Researcher: The target is a cyclophilin-like domain-containing protein, or one domain of it: MNTLKIRLTVNGKTVIATLADNPTARDFHSLLPLTLTLDDYAATEKISYLPRKLFKDGAPAGIDPSVGDIAYYAPWGNLAIFYKDFGYSNGLIKLGTIDSGLEALKVTGSVKVRIESIGD

The starting design is a 63-residue minibinder: QKKMTDEEMPELMLELLKLPPEEAVEAAVEKILENFDPEGMTEEELRAMIKRDLKHAEIKLNQ

The predicted pose of the binder on its target:
């Protein structure tokens, strides 16, 4: 399976991430490109709702996200990008991990993000 | 025991958001324990999940 990379452009700054090798992450990739408004949640993550629910069959019940992880929260159909430790959450599915540029997301409040596939 | 679906959780949270925040958390705990298997979560874990989901409901209403 080829490694899929994405670029998030945030206030003119570039964030690079590598998608995980699972069916849910591949479904997320199929939605790209996306323009989303990310909102700050609990000072631990940025979130935005996707235009549709992602495929989730076969996913584990939950994960304990690490700083820099990009995840999908199945009950609400949202993208979540973690910039601080949060703890185990039922319903979270890992989509990928940020390789560089995470600091661009550590701003208070809402931020507009363009997400695109790179490295096809 | 019945397992709460991805659709049932958001519907419940949107309804309970009409209450003051502290009452909404308590009402959600009561409703979930009456109607659904908490899936092995402790009460503390259930409350944390509820607070997360109520925040999502709040965000959805403001969009």
């Amino acid at each position: 399976m080829n490694t899929l990379k994405i670029r998030l452009t945030v206030n003119g700054k570039t964030v690079i991430a590598t998608l995980a090798d699972n069916p849910t992450a591949r479904d997320f990739h199929s939605l790209l490109p996306l323009t989303l408004t990310l909102d700050d949640y609990a000072a631990t993550e940025k979130i935005s709702y996707l235009p549709r629910k992602l495929f989730k069959d076969g996913a584990p019940a939950g994960i304990d996200p690490s700083v820099g992880d990009i995840a999908y929260y199945a009950p609400w159909g949202n993208l979540a990008i973690f910039y601080k430790d949060f703890g185990y959450s039922n319903g979270l599915i890992k989509l990928g991990t940020i390789d560089s540029g995470l600091e661009a997301l550590k701003v208070t409040g809402s931020v507009k993000v363009r997400i695109e596939s790179i490295g096809d | 025991q019945k397992k709460m679906t991805d659709e049932e959780m958001p519907e419940l949270m949107l309804e309970l958001l009409k209450l003051p925040p502290e009452e909404a958390v308590e009402a959600a705990v009561e409703k979930i324990l009456e109607n659904f298997d908490p899936e092995g979560m402790t009460e503390e874990e259930l409350r944390a999940m509820i607070k997360r989901d109520l925040k999502h409901a709040e965000i959805k209403l403001n969009q």

Where does it sit?

Modeller: All structures and binding changes here are computed predictions, not laboratory measurements. The site is rich in aromatics, including target Y41, Y49, Y73, W76 and F86. From binder helix 3, R52 forms a salt bridge with target E45, D53 hydrogen-bonds to target Y73 and W76, and H56 to target Y49. From binder helix 1, D6 pairs with target K56 and P10 rests against target W76.

Researcher: Does mutating the binder with P10V/K55W weaken binding?

Modeller: No, it is predicted to strengthen it greatly. V10 keeps proline's contact with target W76, while W55, in helix 3, covers target Y41 as lysine did and also reaches I47. Binder M9 and A48 gain contacts with target P75 and F86, respectively. The indole plausibly offers a broader nonpolar surface, and valine restores a backbone NH, but their contributions cannot be separated. This candidate becomes the incumbent, the design on which further mutations build.

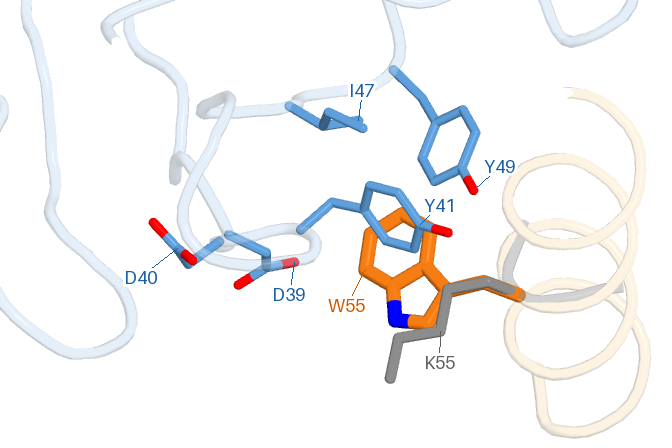
K55W near target Y41, I47 and Y49, with the old side chain gray, the new one orange and target residues blue. Here and below, any dashes link polar atoms that lie close in one sampled model; some don't hold up in repeat predictions, and the text doesn't count them.

Researcher: Verdict on V10L/K60W?

Modeller: Strongly detrimental, as modelled. In the incumbent, V10 and helix 3's K60 both lie against target W76. The candidate has no reliable placement, so its contacts are unknown. Enlarging two neighbours of the same ring may crowd it.

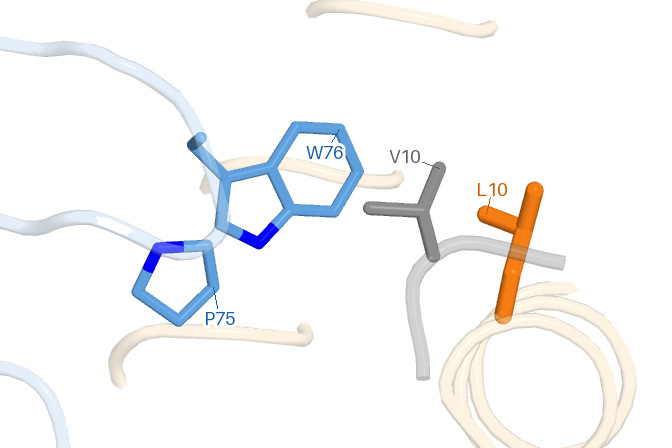
V10L beside target P75 and W76.

Researcher: Where does V10I/A57L land relative to the incumbent?

Modeller: Far below it in predicted binding. Binder A57, in helix 3, touches target W76, as does V10. With both enlarged, no dependable binding arrangement emerges. Space that suits alanine's methyl may not admit leucine, though isoleucine could also contribute.

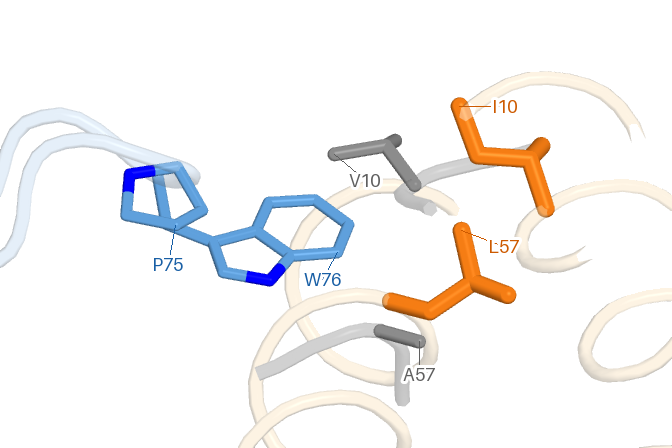
V10I and A57L with target P75 and W76.

Researcher: True or false: E39D/R52S would outperform the incumbent.

Modeller: False, it is expected to underperform badly. Binder R52 lies along target Y41 and Y73, pairs with E45, and hydrogen-bonds to Y41 and S89. In a changed pose, serine instead touches target D40 and Y41 and bonds to the backbone of Y41 and A42. Binder loop residue 39 loses its faint contact with target A61 and N90. Losing arginine's reach and charge is the likelier cause, although it is not isolated.

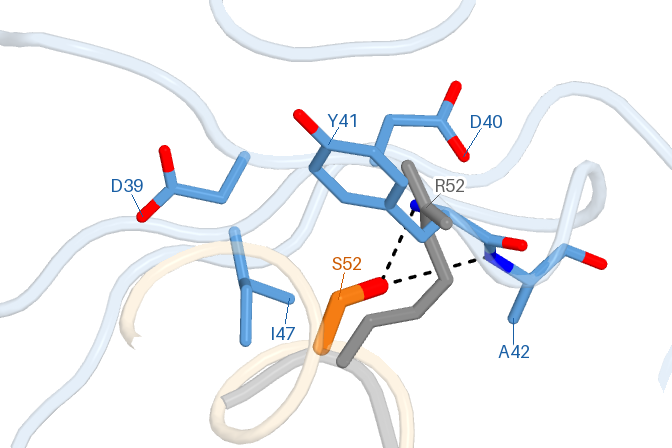
R52S near target D40, Y41 and A42, with the old binder laid onto the new pose.

Researcher: Does L17A bind the target less well than the incumbent?

Modeller: No, it is predicted to bind better, and is carried forward. Neither leucine nor alanine at this helix 1 position makes lasting contact with the target. Elsewhere, binder L14 now meets target W76, while binder I59 leaves target Y49. A smaller side chain may let the helices settle differently, an indirect effect.

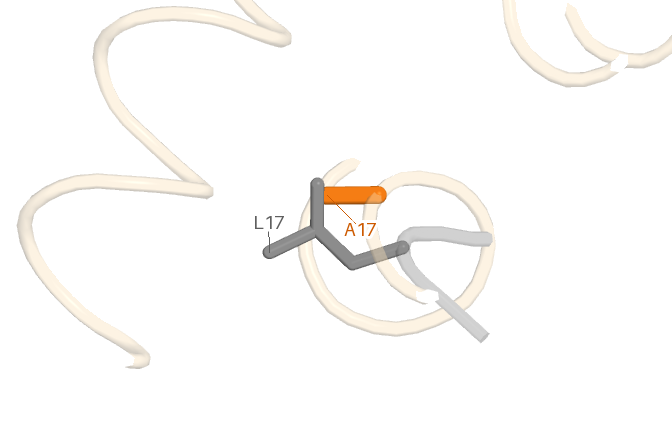
L17A, with no target residue close enough to draw.

Researcher: With V10L, does the binder become less sticky toward the target?

Modeller: Yes, much less sticky in the prediction. Valine touches both target P75 and W76, whereas leucine keeps only W76. Binder D6 and M9 also lose target P75, and binder M41 loses target N90. The longer side chain seems to push helix 1 away from the target loop, and may have contributed to the V10L/K60W result.

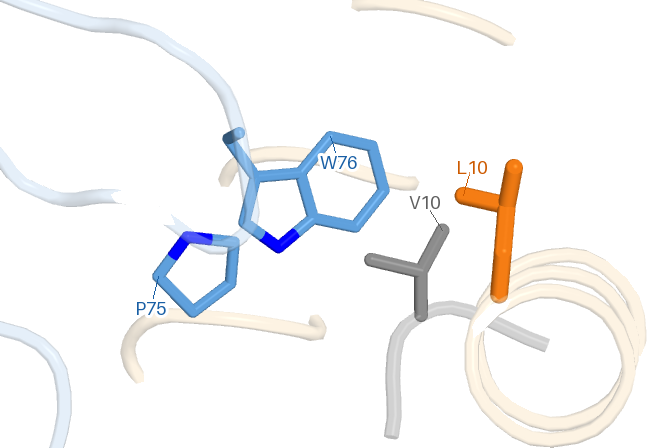
V10L against target P75 and W76.

Researcher: Does E45D in the binder weaken binding?

Modeller: No, predicted binding looks about the same, so the incumbent stays. Glutamate and aspartate at this helix 3 position both just graze target Y88. Shortening a peripheral side chain while keeping its charge apparently matters little.

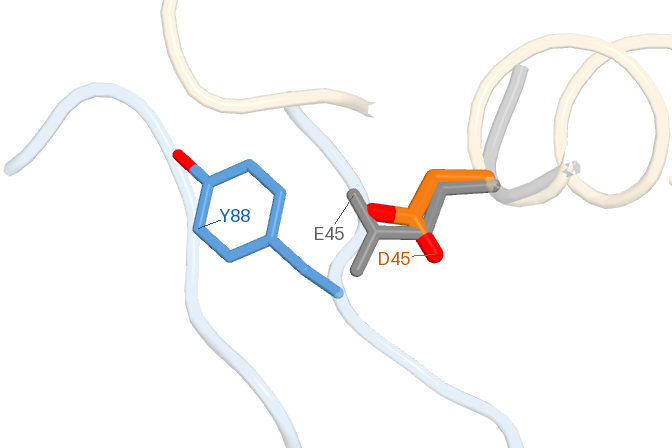
Binder E45D near target Y88.

Researcher: Verdict on K2R?

Modeller: Beneficial, by prediction, and it joins the incumbent. Position 2 lies in the binder's N-terminal loop, where neither lysine nor arginine consistently touches the target. The positive charge is preserved, and the contacts do not explain the gain.

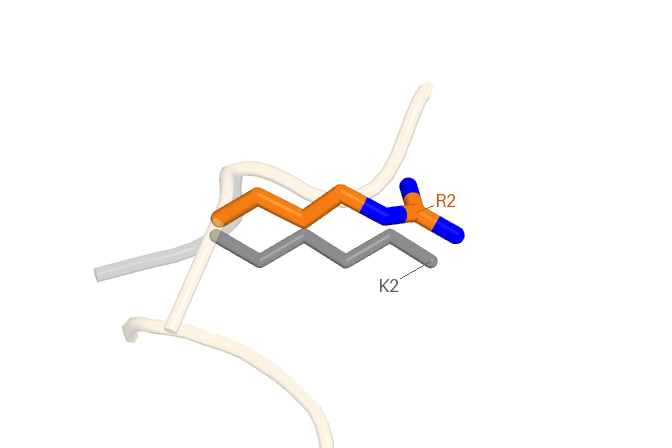
K2R, with no target residue near enough to show.

Researcher: Where does L14V/D53L land relative to the incumbent?

Modeller: Far below it, as computed. Binder L14 touches target W76, and D53 hydrogen-bonds to target Y73 and W76. The candidate cannot be placed with confidence. Leucine's side chain cannot accept those bonds, and valine may fall short of W76, so either mutation could be responsible.

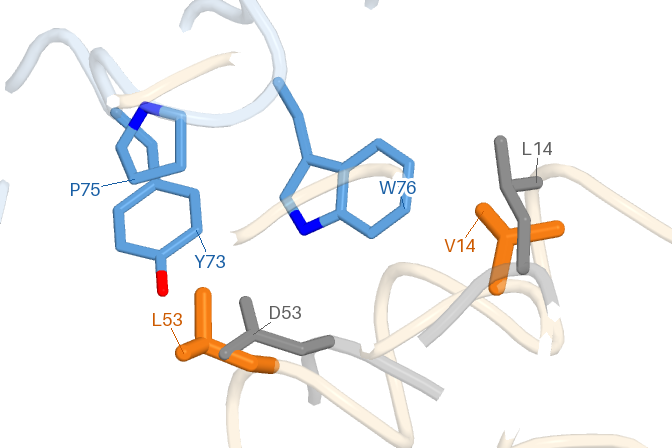
D53L and L14V around target Y73, P75 and W76.

Researcher: True or false: V10D/D53N would outperform the incumbent.

Modeller: False, it is predicted to fall far short, with no trustworthy pose. V10D puts a charge where valine meets the nonpolar rings of target P75 and W76. D53N keeps its size but exchanges an acceptor oxygen for a donor group, which may disrupt the bonds to target Y73 and W76. Both are plausible costs.

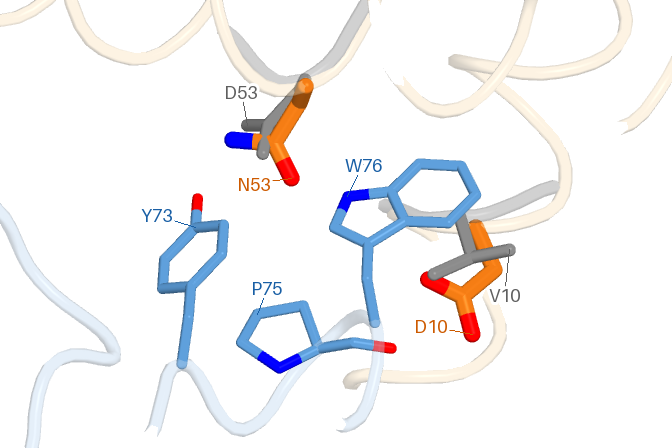
D53N and V10D near target Y73, P75 and W76, with the candidate laid onto the earlier design's pose.

Researcher: Does W55M bind less well than the incumbent?

Modeller: Yes, less well in the model. Methionine still touches target Y41 and I47, though binder M41 loses target N90. Reaching the same partners is apparently not enough: a flat, rigid indole probably covers them better than a thin, flexible chain.

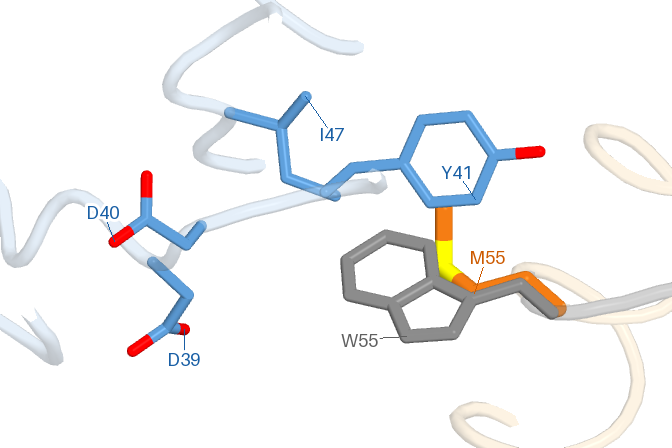
W55M beside target D40, Y41 and I47.

Researcher: With A57F, does the binder become less sticky?

Modeller: Yes, it is expected to be far less sticky. Alanine sits directly against target W76, and with phenylalanine there is no convincing bound arrangement. This single mutation supports the idea, raised by V10I/A57L, that position 57 has little spare room.

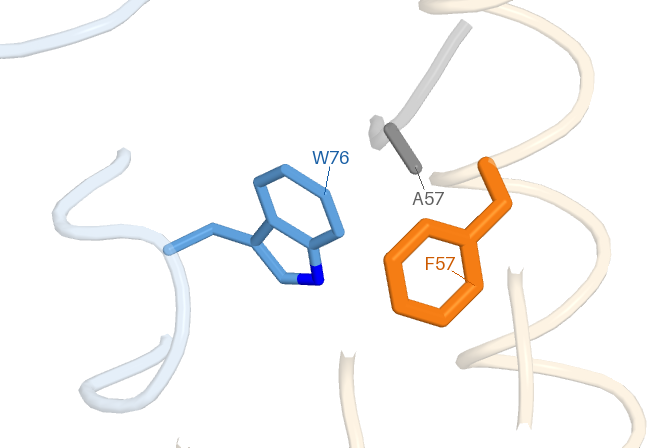
A57F next to target W76.

Researcher: Does D53F weaken binding?

Modeller: Yes, severely, according to the prediction. Phenylalanine rests on target P75 and W76, but aspartate's hydrogen bonds to Y73 and W76 are gone. Binder M9 also loses target P75 and W76, and V10 loses P75. The ring seems to displace helix 1 while sacrificing polar bonds. A need for the carboxylate would also fit the candidates containing D53L and D53N.

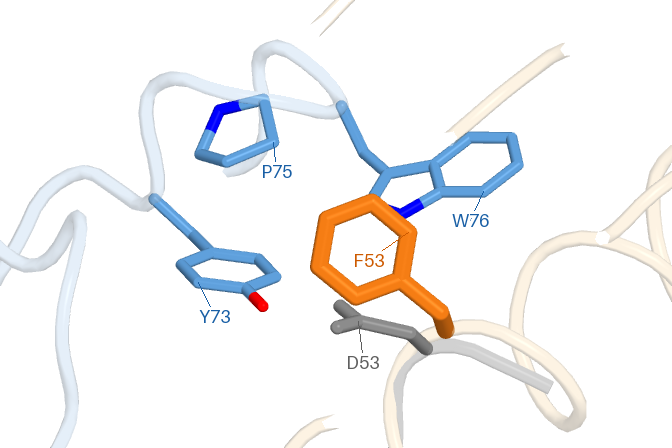
D53F among target Y73, P75 and W76.

Researcher: Verdict on D6A/K51T?

Modeller: Highly detrimental to predicted binding. Alanine retains D6's contact with target P75 but cannot form its salt bridge to K56. Position 51, in helix 3, only brushes target Y41 before and after. Binder M9 loses target W76, and binder M41 loses target Y88 and N90. The missing charge pair is the main suspect, though threonine, a poorer helix former, may contribute.

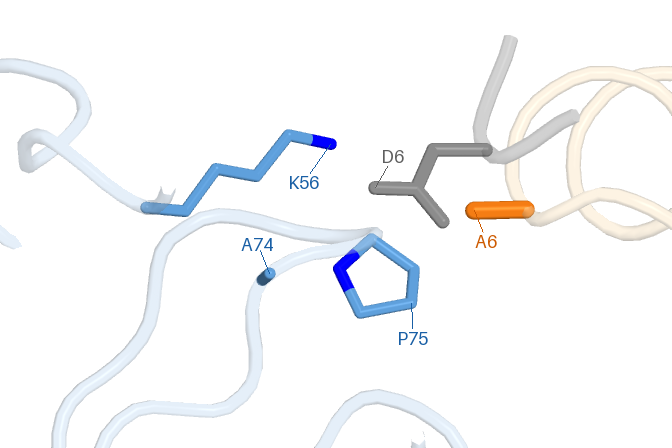
D6A near target K56, A74 and P75.

Researcher: Where does D6Q/P38S land relative to the incumbent?

Modeller: Below it, as modelled. Glutamine keeps target P75 and replaces the salt bridge to K56 with a hydrogen bond. In the binder loop, serine gives up P38's glancing contact with target N90. Binder M9 and M41 lose the same contacts as with D6A/K51T. The milder decline suggests that a neutral hydrogen bond partly substitutes for the charge pair, but the accompanying mutations differ.

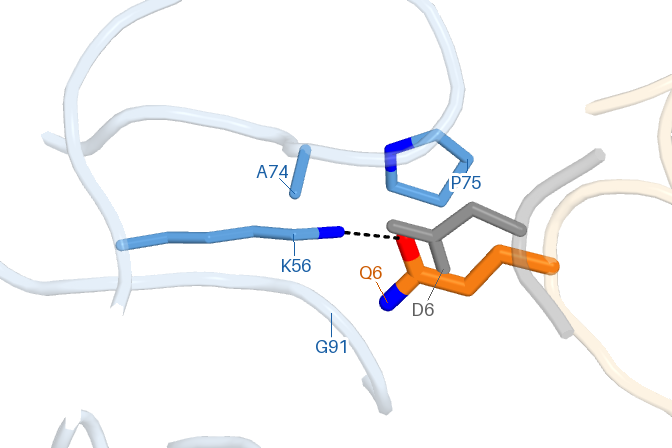
D6Q with target K56, A74, P75 and G91.

Researcher: True or false: V10L/E39Q would outperform the incumbent.

Modeller: False, its computed binding is much poorer. Leucine again holds target W76 but loses P75, and glutamine drops E39's light touch on target A61 and N90. Since V10L alone is damaging, it could account for this without any cost from E39Q.

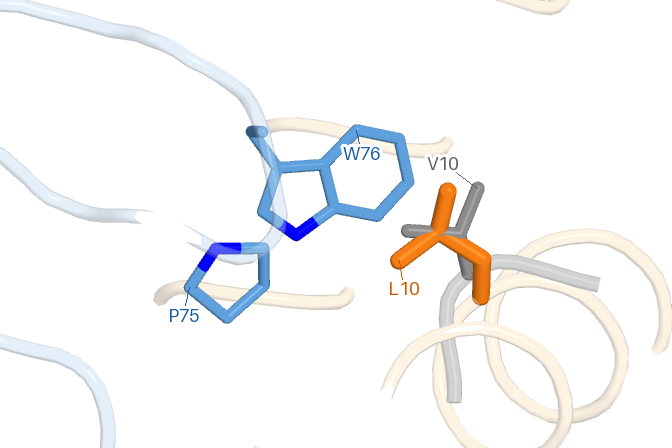
V10L alongside target P75 and W76.

Researcher: Does H56S bind less well than the incumbent?

Modeller: Yes, far less well, by prediction. Binder H56 nestles among target I47, Y49, Y73, W76 and N78, hydrogen-bonding to Y49. The serine candidate has no reliable pose. Serine is polar too, but is probably too short to fill that hollow or reach the same partner.

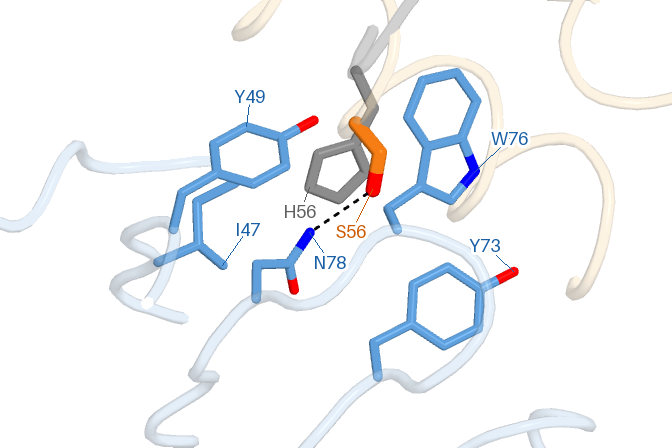
H56S amid target I47, Y49, Y73, W76 and N78.

Researcher: With A57W, does the binder become less sticky?

Modeller: Yes, modelled stickiness drops sharply. Replacing the methyl that touches target W76 with an indole leaves the binder's placement uncertain. As with phenylalanine here, crowding is the likely reason.

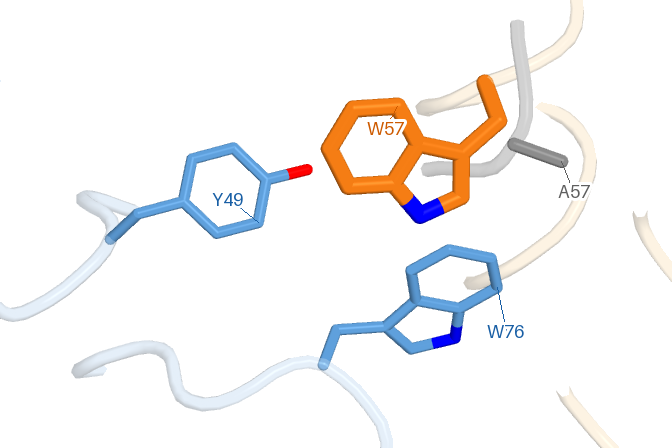
A57W near target Y49 and W76, with the candidate laid onto the earlier design's pose.

Researcher: Which design is best overall?

Modeller: The one carrying K2R/P10V/L17A/K55W, which has a confidently modelled interface and is predicted to bind far better than the start: QRKMTDEEMVELMLELAKLPPEEAVEAAVEKILENFDPEGMTEEELRAMIKRDLWHAEIKLNQ

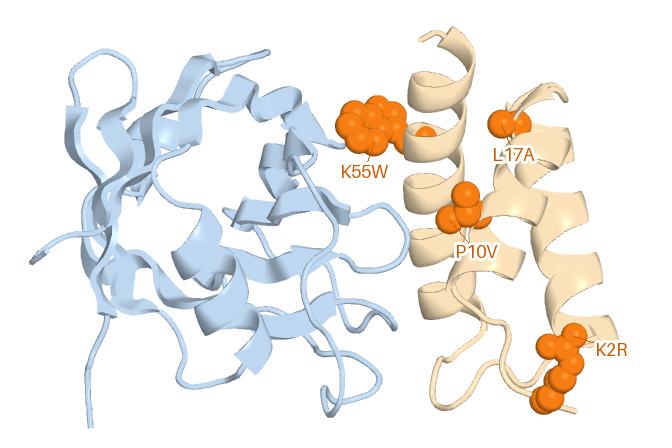
The whole final complex, with the target pale blue, the binder pale orange and side chains that differ from the start as orange spheres.

Researcher: What does this target want from a binder?

Modeller: The predictions favor a close fit around target P75 and W76. Helix 1 supplies nonpolar M9, V10, M13 and L14, with compact valine preferred to leucine at 10. Helix 3 adds K60 and a small alanine at 57. A large aromatic suits binder position 55, over target Y41 and I47.

They also favor specific polar partners: aspartate at 53 for target Y73 and W76, and histidine at 56 in the hollow beside target Y49. Aspartate at 6, facing target K56, and arginine at 52, along target Y41 and Y73, look worth keeping, although that evidence comes from paired mutations. Away from the interface, A17 and R2 help for less certain reasons.

The predictions argue against bulk at 57, leucine at 10, trading D53's hydrogen bonds for hydrophobic contact, and shrinking H56. Even on this aromatic surface, a larger hydrophobic side chain appears useful only where there is room for it.